Designing an antibody Fv against a molybdopterin synthase subunit

The target is a bacterial molybdopterin synthase sulfur carrier subunit: MATIRIPSTMRTLTRNQADVVIPGATVREVLANLDASYPGIGSKLLDERGAVRRYVNVFLNEDDIRALSELDTPVQDSDRLTLIPAMAGG

The starting Fv, with its heavy chain (HC) and light chain (LC) each numbered sequentially, is: VH: QVQLVQSGAEVKKPGASVKVSCKGSGYTFTIFDIHWVRQAPGQRLEWIGEIMPLYGKPKYNQKFKGRVTLTVDISASTAYMELSSLRSEDTAVYYCARDTDTYALPIWGQGTLVTVSS VL: DVVMTQSPLSLPVTPGEPASISCRSSQSLLSSRGKNLLNWYLQKPGQSPQLLIYGASNRASGVPDRFSGSGSGTDFTLKISRVEAEDVGVYYCMQSLELPYTFGQGTKVEIK

Here is the predicted structure of the unmutated complex.
Amino acid sequence: MATIRIPSTMRTLTRNQADVVIPGATVREVLANLDASYPGIGSKLLDERGAVRRYVNVFLNEDDIRALSELDTPVQDSDRLTLIPAMAGG
Amino acid sequence: QVQLVQSGAEVKKPGASVKVSCKGSGYTFTIFDIHWVRQAPGQRLEWIGEIMPLYGKPKYNQKFKGRVTLTVDISASTAYMELSSLRSEDTAVYYCARDTDTYALPIWGQGTLVTVSS
Amino acid sequence: DVVMTQSPLSLPVTPGEPASISCRSSQSLLSSRGKNLLNWYLQKPGQSPQLLIYGASNRASGVPDRFSGSGSGTDFTLKISRVEAEDVGVYYCMQSLELPYTFGQGTKVEIK
């Protein structure tokens, strides 16, 4: 069970919710379950090989998952995922 | 325009090391991975490894494990490949290439000839 | 490692005629997202490889429409509908589904 912060550019895909609660034990599972609950969001987040798109950052709490175990990064109850378009900060 | 520019040709003796540079321009260097590929005379292309510039995380072809080191200097937008314990069969043109989200390699450096001879 | 096998290895052609190159992989190149991670390159004499086709069938930017790619799973084809003199060189397929990326042996296309 993780809370996912949805960026404003994707909120129409989550019925205008900024935060959604999604189950999963890894980032991979959480994102798969997010896509199952809100079809279309997976194609915005994952590329053709099933990795996180280069223009999307995923933070587990305060840590970029690319510095951790990427999609295999464990997710615990009360964890927060933040989806950030890469280069949006730039 | 997106461009990768490599360092010049090198002649080395067996047992030495070589370090090839690859400077990227025309894009945000940290977004895409830099791959290294070589081509010995008359042979097929051979993938050496890749590096994720943002966190300096390399992945290597096991064939070269222990002999190749991939690094980056983000402030210079430059990737480096160092190959140690050179042998004559390492004589090849060494390319850097940038990937995309489709995992093709659309952008290639001009190549660096490394000649290993006694 | 995924083994990539091309045929033919040498392909003499007459300008204006079609050409076809086959690439076979030792395992399926279909990703979990339903995409075939098979790419085609042309290496002209003295040049770096140039991307022609990505994802089995998508032309790279600036590539003429006489080049087309097809296939799925383990069997892929590059076709040139009308060979031109500038198309000479060595054609390589490459799989990018798994590390290490692996290339076919190359198909040398030349004017006869």

Binding has not been measured; every structure and outcome here is a computational prediction.

1. The first mutant is HC Y103→F/LC Y101→H. HC Y103 hydrogen-bonds to target D47 and lies against target R49, to which LC Y101 hydrogen-bonds. In the prediction, this mutant seems to bind far less strongly than the starting design, which is retained. No reliable binding arrangement emerges, perhaps because both tyrosine hydroxyls disappear at once.

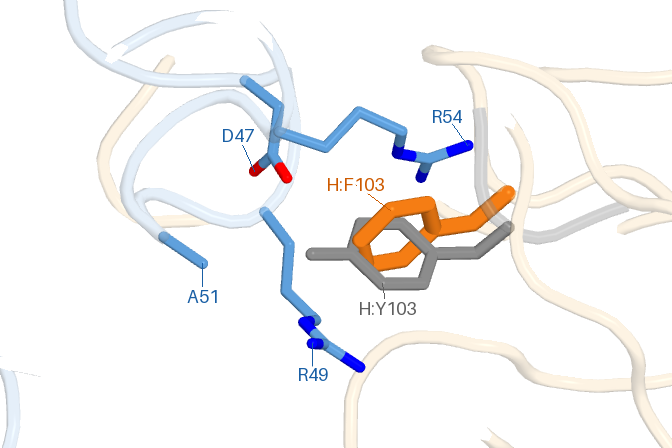
HC Y103→F is shown with the old side chain gray, the new one orange, and target D47, R49, A51 and R54 blue. Each close-up shows one of several predicted models, with close polar atoms joined by dashes; a bond that most other predictions lack is treated as absent in the text.

2. HC M52→E/LC S31→W replaces a methionine resting on target R66 and a serine hydrogen-bonded to the backbone of target E48. The pair renders the Fv a far weaker predicted binder. The complex cannot be modelled with confidence; one possibility is that tryptophan is too bulky so close to the target backbone.

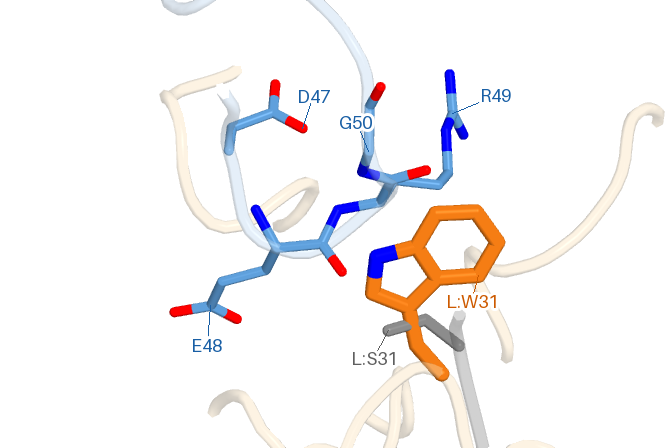
LC S31→W is overlaid on the earlier design's pose, beside target D47, E48, R49 and G50.

3. Next comes HC L54→K/D101→E. HC L54 only grazes target D64. HC D101 forms a salt bridge with target R53 and hydrogen-bonds to the backbone of target R54, but sits near the like charge of target D47. The mutations appear to improve predicted binding, and both are carried forward. HC K54 forms a salt bridge with target D64, while the longer HC E101 keeps the aspartate's bonds without its close approach to target D47. Better charge matching probably outweighs the loss of the HC D33 salt bridge to target R54 and the HC T102 contact with target E48.

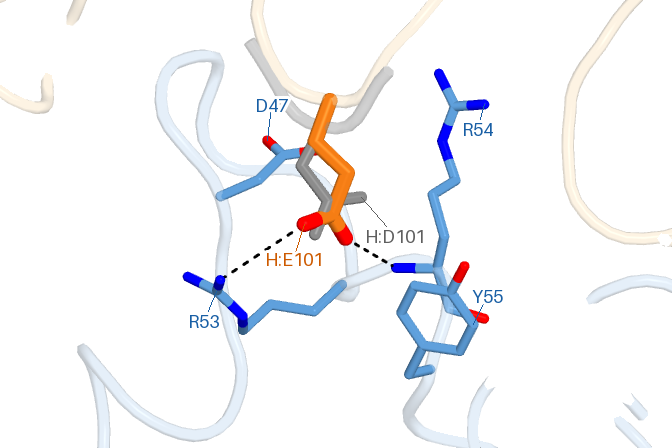
HC D101→E is shown with target D47, R53, R54 and Y55.

4. HC Y103→H/LC L99→A changes the tyrosine lying against target D47 and R49, and a leucine with no lasting target contact. With this pair included, the Fv is predicted to outbind the best design so far, so both mutations stay. HC H103 hydrogen-bonds to both target residues, plausibly because its compact ring can donate and accept at once. LC A99 remains out of contact, but LC S31 now meets target R49, and in this model LC R33 forms a salt bridge with target D35.

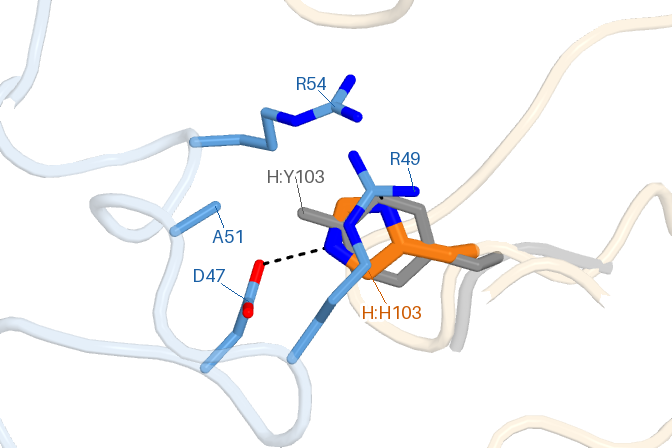
HC Y103→H is shown with target D47, R49, A51 and R54.

5. HC D33→N/T100→D alters two residues that only brush target R54. It seems that this mutant binds more strongly in the model than the best design so far, and it takes that design's place. Both new residues still only brush the arginine. A negative charge has moved within its surroundings, but the contacts do not explain the gain.

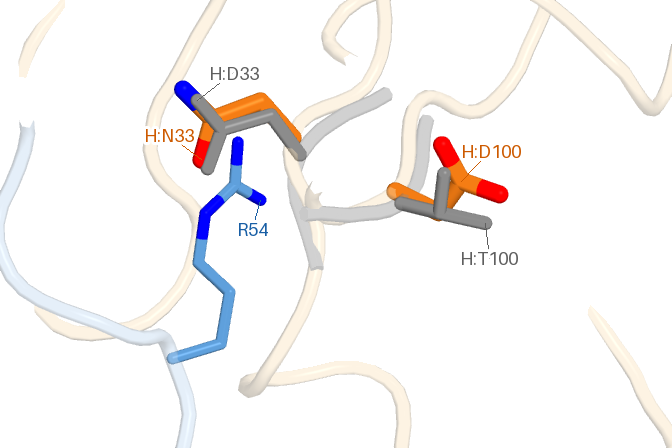
HC D33→N/T100→D is shown around target R54.

6. In LC S31→R/R33→Y, the outgoing serine bonds to the backbone of target E48 and touches target R49, while the outgoing arginine lies along target E48 and G50. The mutations render the Fv far less potent in predicted binding. LC R31 scarcely reaches target E48, and LC Y33 contacts only that residue. Losing the serine's hydrogen bond and the close fit along this loop is the likely cost.

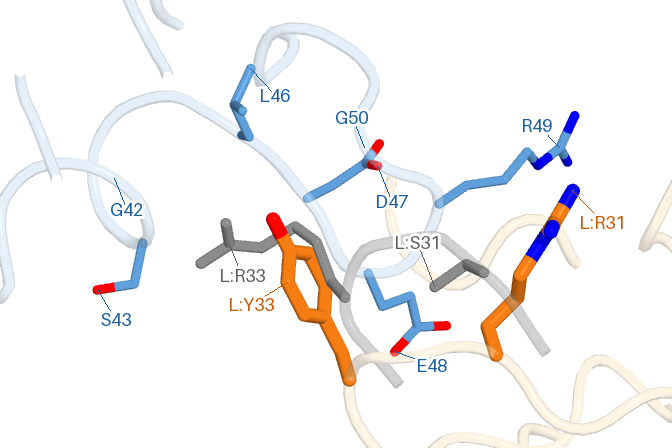
LC S31→R/R33→Y is shown with target residues including D47, E48, R49 and G50.

7. HC I31→L/F32→M exchanges hydrophobic residues resting on target Y55 and R54, respectively. This appears to have essentially no effect on predicted binding, and the mutations are not kept. Both contacts survive, suggesting that similar nonpolar side chains suffice here. Elsewhere, the HC D100 backbone gains a hydrogen bond to target R54, and HC H103 loses its packing against target D47.

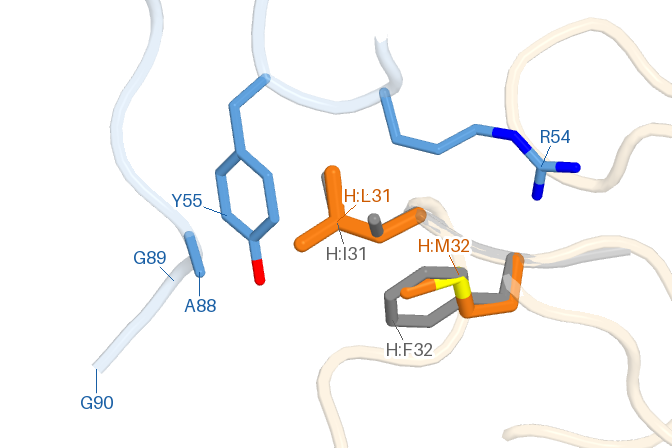
HC I31→L/F32→M is shown with target R54, Y55, A88, G89 and G90.

8. HC E101→D/H103→Y restores two starting residues, replacing the glutamate paired with target R53 and the histidine bonded to target D47 and R49. As long as both reversions are included, the Fv is expected to fall far behind the best design so far. HC D101 switches its salt bridge to target R54 and again approaches target D47. HC Y103 makes no hydrogen bond to target R49, which also loses its contact with LC S31. Charge repulsion and a looser hold on that arginine may both contribute.

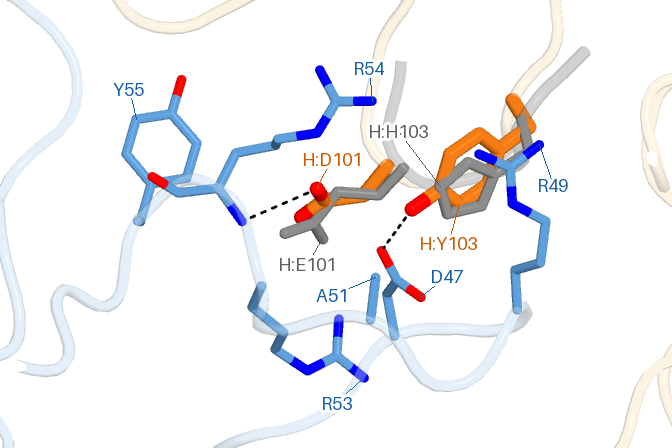
HC E101→D/H103→Y is shown with target residues including D47, R49, R53 and R54.

9. HC K54→R/H103→Y changes the same histidine along with the lysine, which pairs with target D64 and bonds to the backbone of target G90. This mutant seems, by prediction, to bind far less strongly than the best design so far. HC R54 only skims target N57 and D64, so positive charge alone apparently cannot reproduce the lysine's fit. Target R49 again loses the histidine's hydrogen bond and the LC S31 contact.

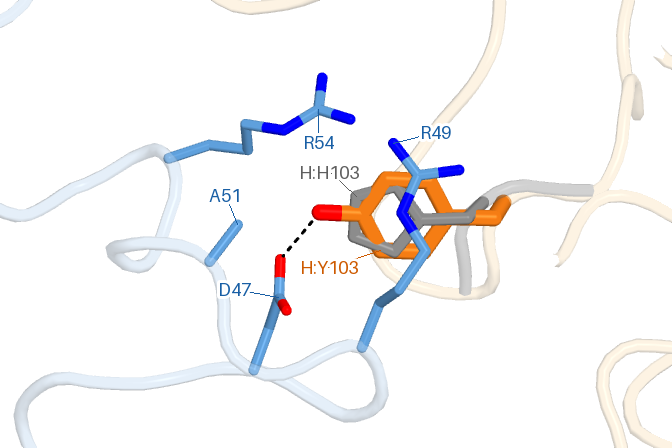
HC H103→Y is shown with target D47, R49, A51 and R54.

10. HC D99→R/LC K35→L replaces an aspartate salt-bridged to target R54 and a lysine lying against target E48. The pair renders predicted binding far weaker. The Fv cannot be placed reliably on the target, but a positive charge facing target R54 would plausibly turn attraction into repulsion.

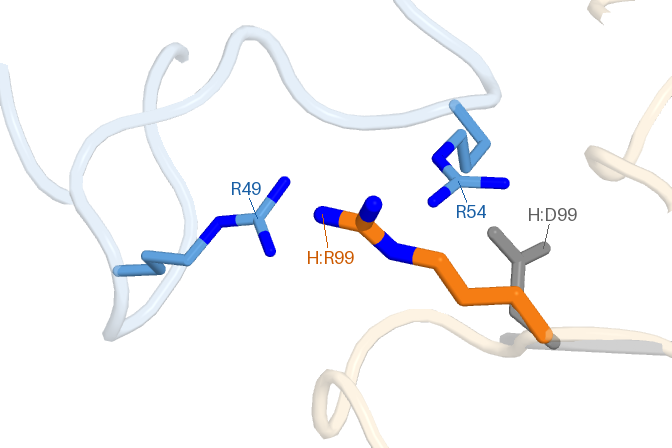
HC D99→R is overlaid on the earlier design's pose, beside target R49 and R54.

11. HC M52→Y/H103→S alters the methionine on target R66 and the histidine linking target D47 and R49. It appears to impair predicted binding severely. HC Y52 still meets target R66, but HC S103 merely touches target R49, probably being too short to replace the histidine's bonds. The HC K57 salt bridge to target E70 and the LC S96 backbone bond to target R49 also vanish. New contacts from HC I31 and N33 to target R54 do not compensate.

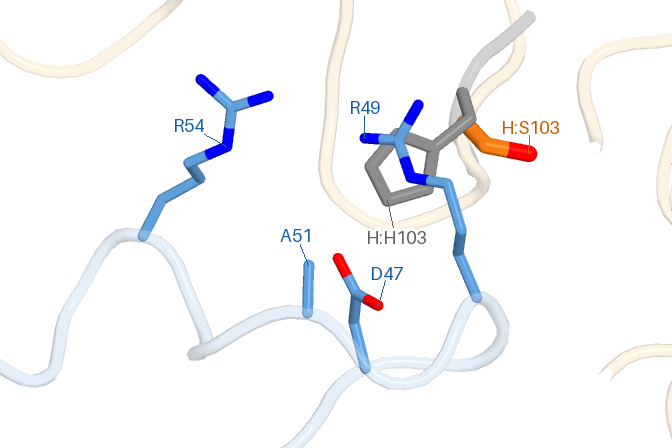
HC H103→S is shown with target D47, R49, A51 and R54.

12. HC T28→I/LC Y101→W replaces a threonine against target G89 and the tyrosine hydrogen-bonded to target R49. With both mutations present, the Fv is predicted to underperform the best design so far by a wide margin. HC I28 hardly reaches target G89, LC W101 makes no stable contact, and LC S96 loses its bond to target R49. Stripping partners from that arginine is a likely cause.

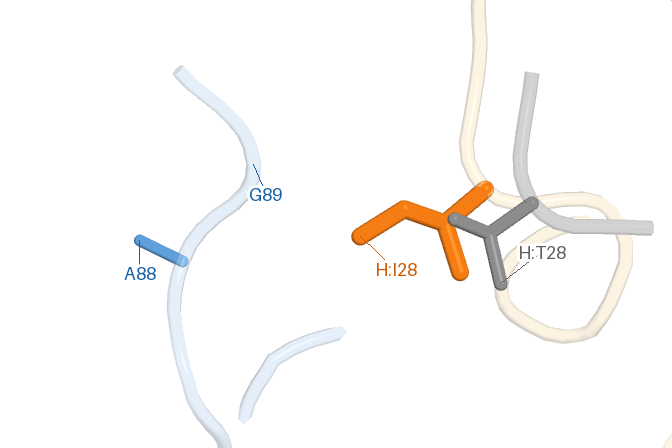
HC T28→I is shown with target A88 and G89.

13. HC K54→Y/LC K35→N removes two lysines, the first bound to target D64 and G90, the second resting on target E48. It seems from the model that this mutant binds less strongly than the best design so far. LC N35 keeps its contact and adds a hydrogen bond to the backbone of target E48, but HC Y54 disengages. The lost salt bridge probably matters more than the added bond.

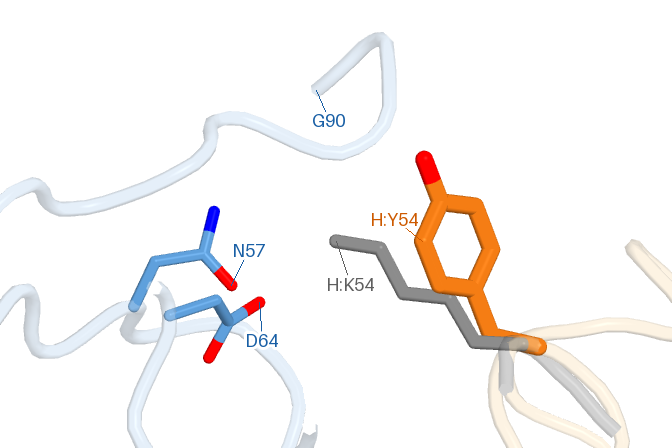
HC K54→Y is shown with target N57, D64 and G90.

14. HC H103→Y/LC Y101→D changes two hydrogen-bond partners of target R49. Together the mutations render the Fv far less potent in computed binding. HC Y103 touches the arginine without bonding to it, and LC D101, despite its complementary charge, seems too short to reach. Target R49 also loses LC S31 and now lies near the like charge of HC K59.

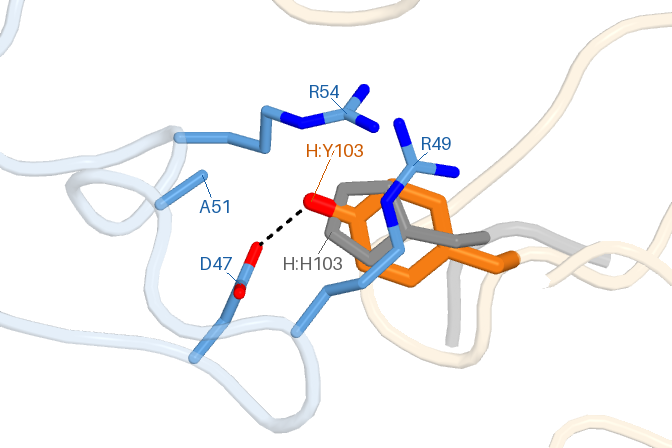
HC H103→Y is drawn beside target D47, R49, A51 and R54.

15. HC K54→N/LC R33→K replaces the lysine bound to target D64 and G90 and the arginine along target E48 and G50. The pair appears to impair predicted binding greatly. LC K33 preserves the arginine's contacts, whereas the short, neutral HC N54 holds none of the lysine's, making the heavy-chain mutation the likelier cause.

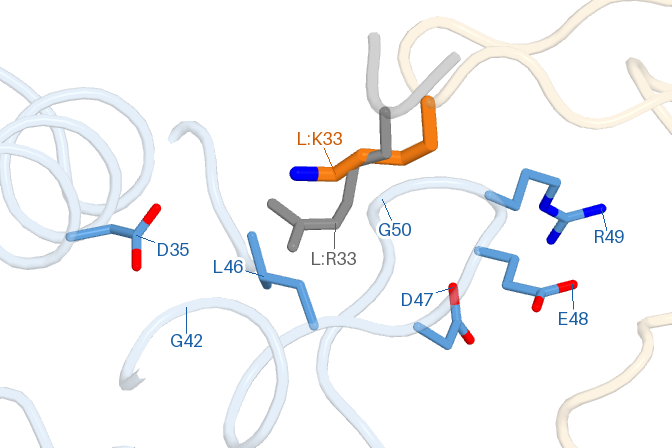
LC R33→K is shown with target residues including D35, E48, R49 and G50.

16. HC F32→T/H103→W changes the phenylalanine on target R54 and the histidine bonded to target D47 and R49. As long as this pair is included, the Fv is expected to trail the best design so far badly. HC T32 only grazes target R54. HC W103 keeps the bond to target D47 and spreads onto target A51 and R54, but its ring nitrogen cannot accept a hydrogen bond from target R49. Its bulk may also shift the interface, since HC K54 loses its salt bridge and HC K59 approaches target R49.

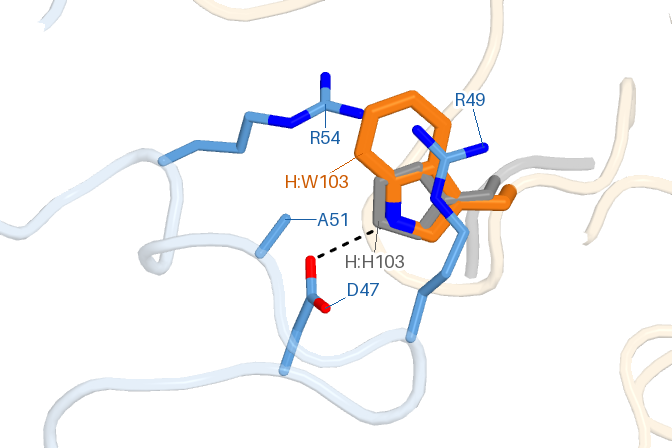
HC H103→W is shown with target D47, R49, A51 and R54.

The best design overall is mutant 5, which accumulates HC D33→N/L54→K/T100→D/D101→E/Y103→H and LC L99→A. Its interface is modelled with confidence, and it is predicted to bind far better than the starting Fv.

Its sequence is: VH: QVQLVQSGAEVKKPGASVKVSCKGSGYTFTIFNIHWVRQAPGQRLEWIGEIMPKYGKPKYNQKFKGRVTLTVDISASTAYMELSSLRSEDTAVYYCARDDETHALPIWGQGTLVTVSS VL: DVVMTQSPLSLPVTPGEPASISCRSSQSLLSSRGKNLLNWYLQKPGQSPQLLIYGASNRASGVPDRFSGSGSGTDFTLKISRVEAEDVGVYYCMQSLEAPYTFGQGTKVEIK

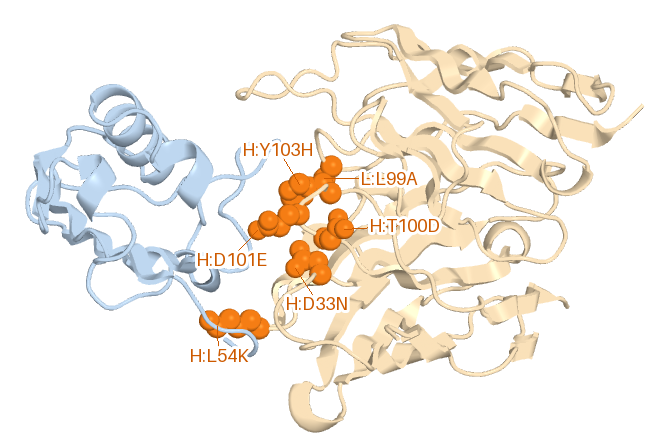
The final complex is shown with the target pale blue, the Fv pale orange, and side chains that differ from the start as orange spheres.

The predictions favor a binder that meets this target's charged loops with side chains of matching charge and reach, although the paired mutations leave each residue's share an inference. Around target D47, E48 and R49, they favor histidine at HC 103, tyrosine at LC 101 and a small hydrogen-bonding serine at LC 31, supported by the LC S96 backbone. Target R53 and R54 are best met by acids, glutamate at HC 101 and aspartate at HC 99, with HC N33 and D100 favored together nearby. From target D64 to E70, the interface rests on lysine at HC 54, alongside HC M52 and the untested HC Y55 and K57. HC 31 and 32 tolerate similar hydrophobic residues.

The predictions disfavor removing hydrogen-bond partners from target R49, putting bulk at LC 31, and placing like charges near target D47 or R54. Even substitutions that preserve charge, such as arginine at HC 54 or aspartate at HC 101, can forfeit a modelled salt bridge.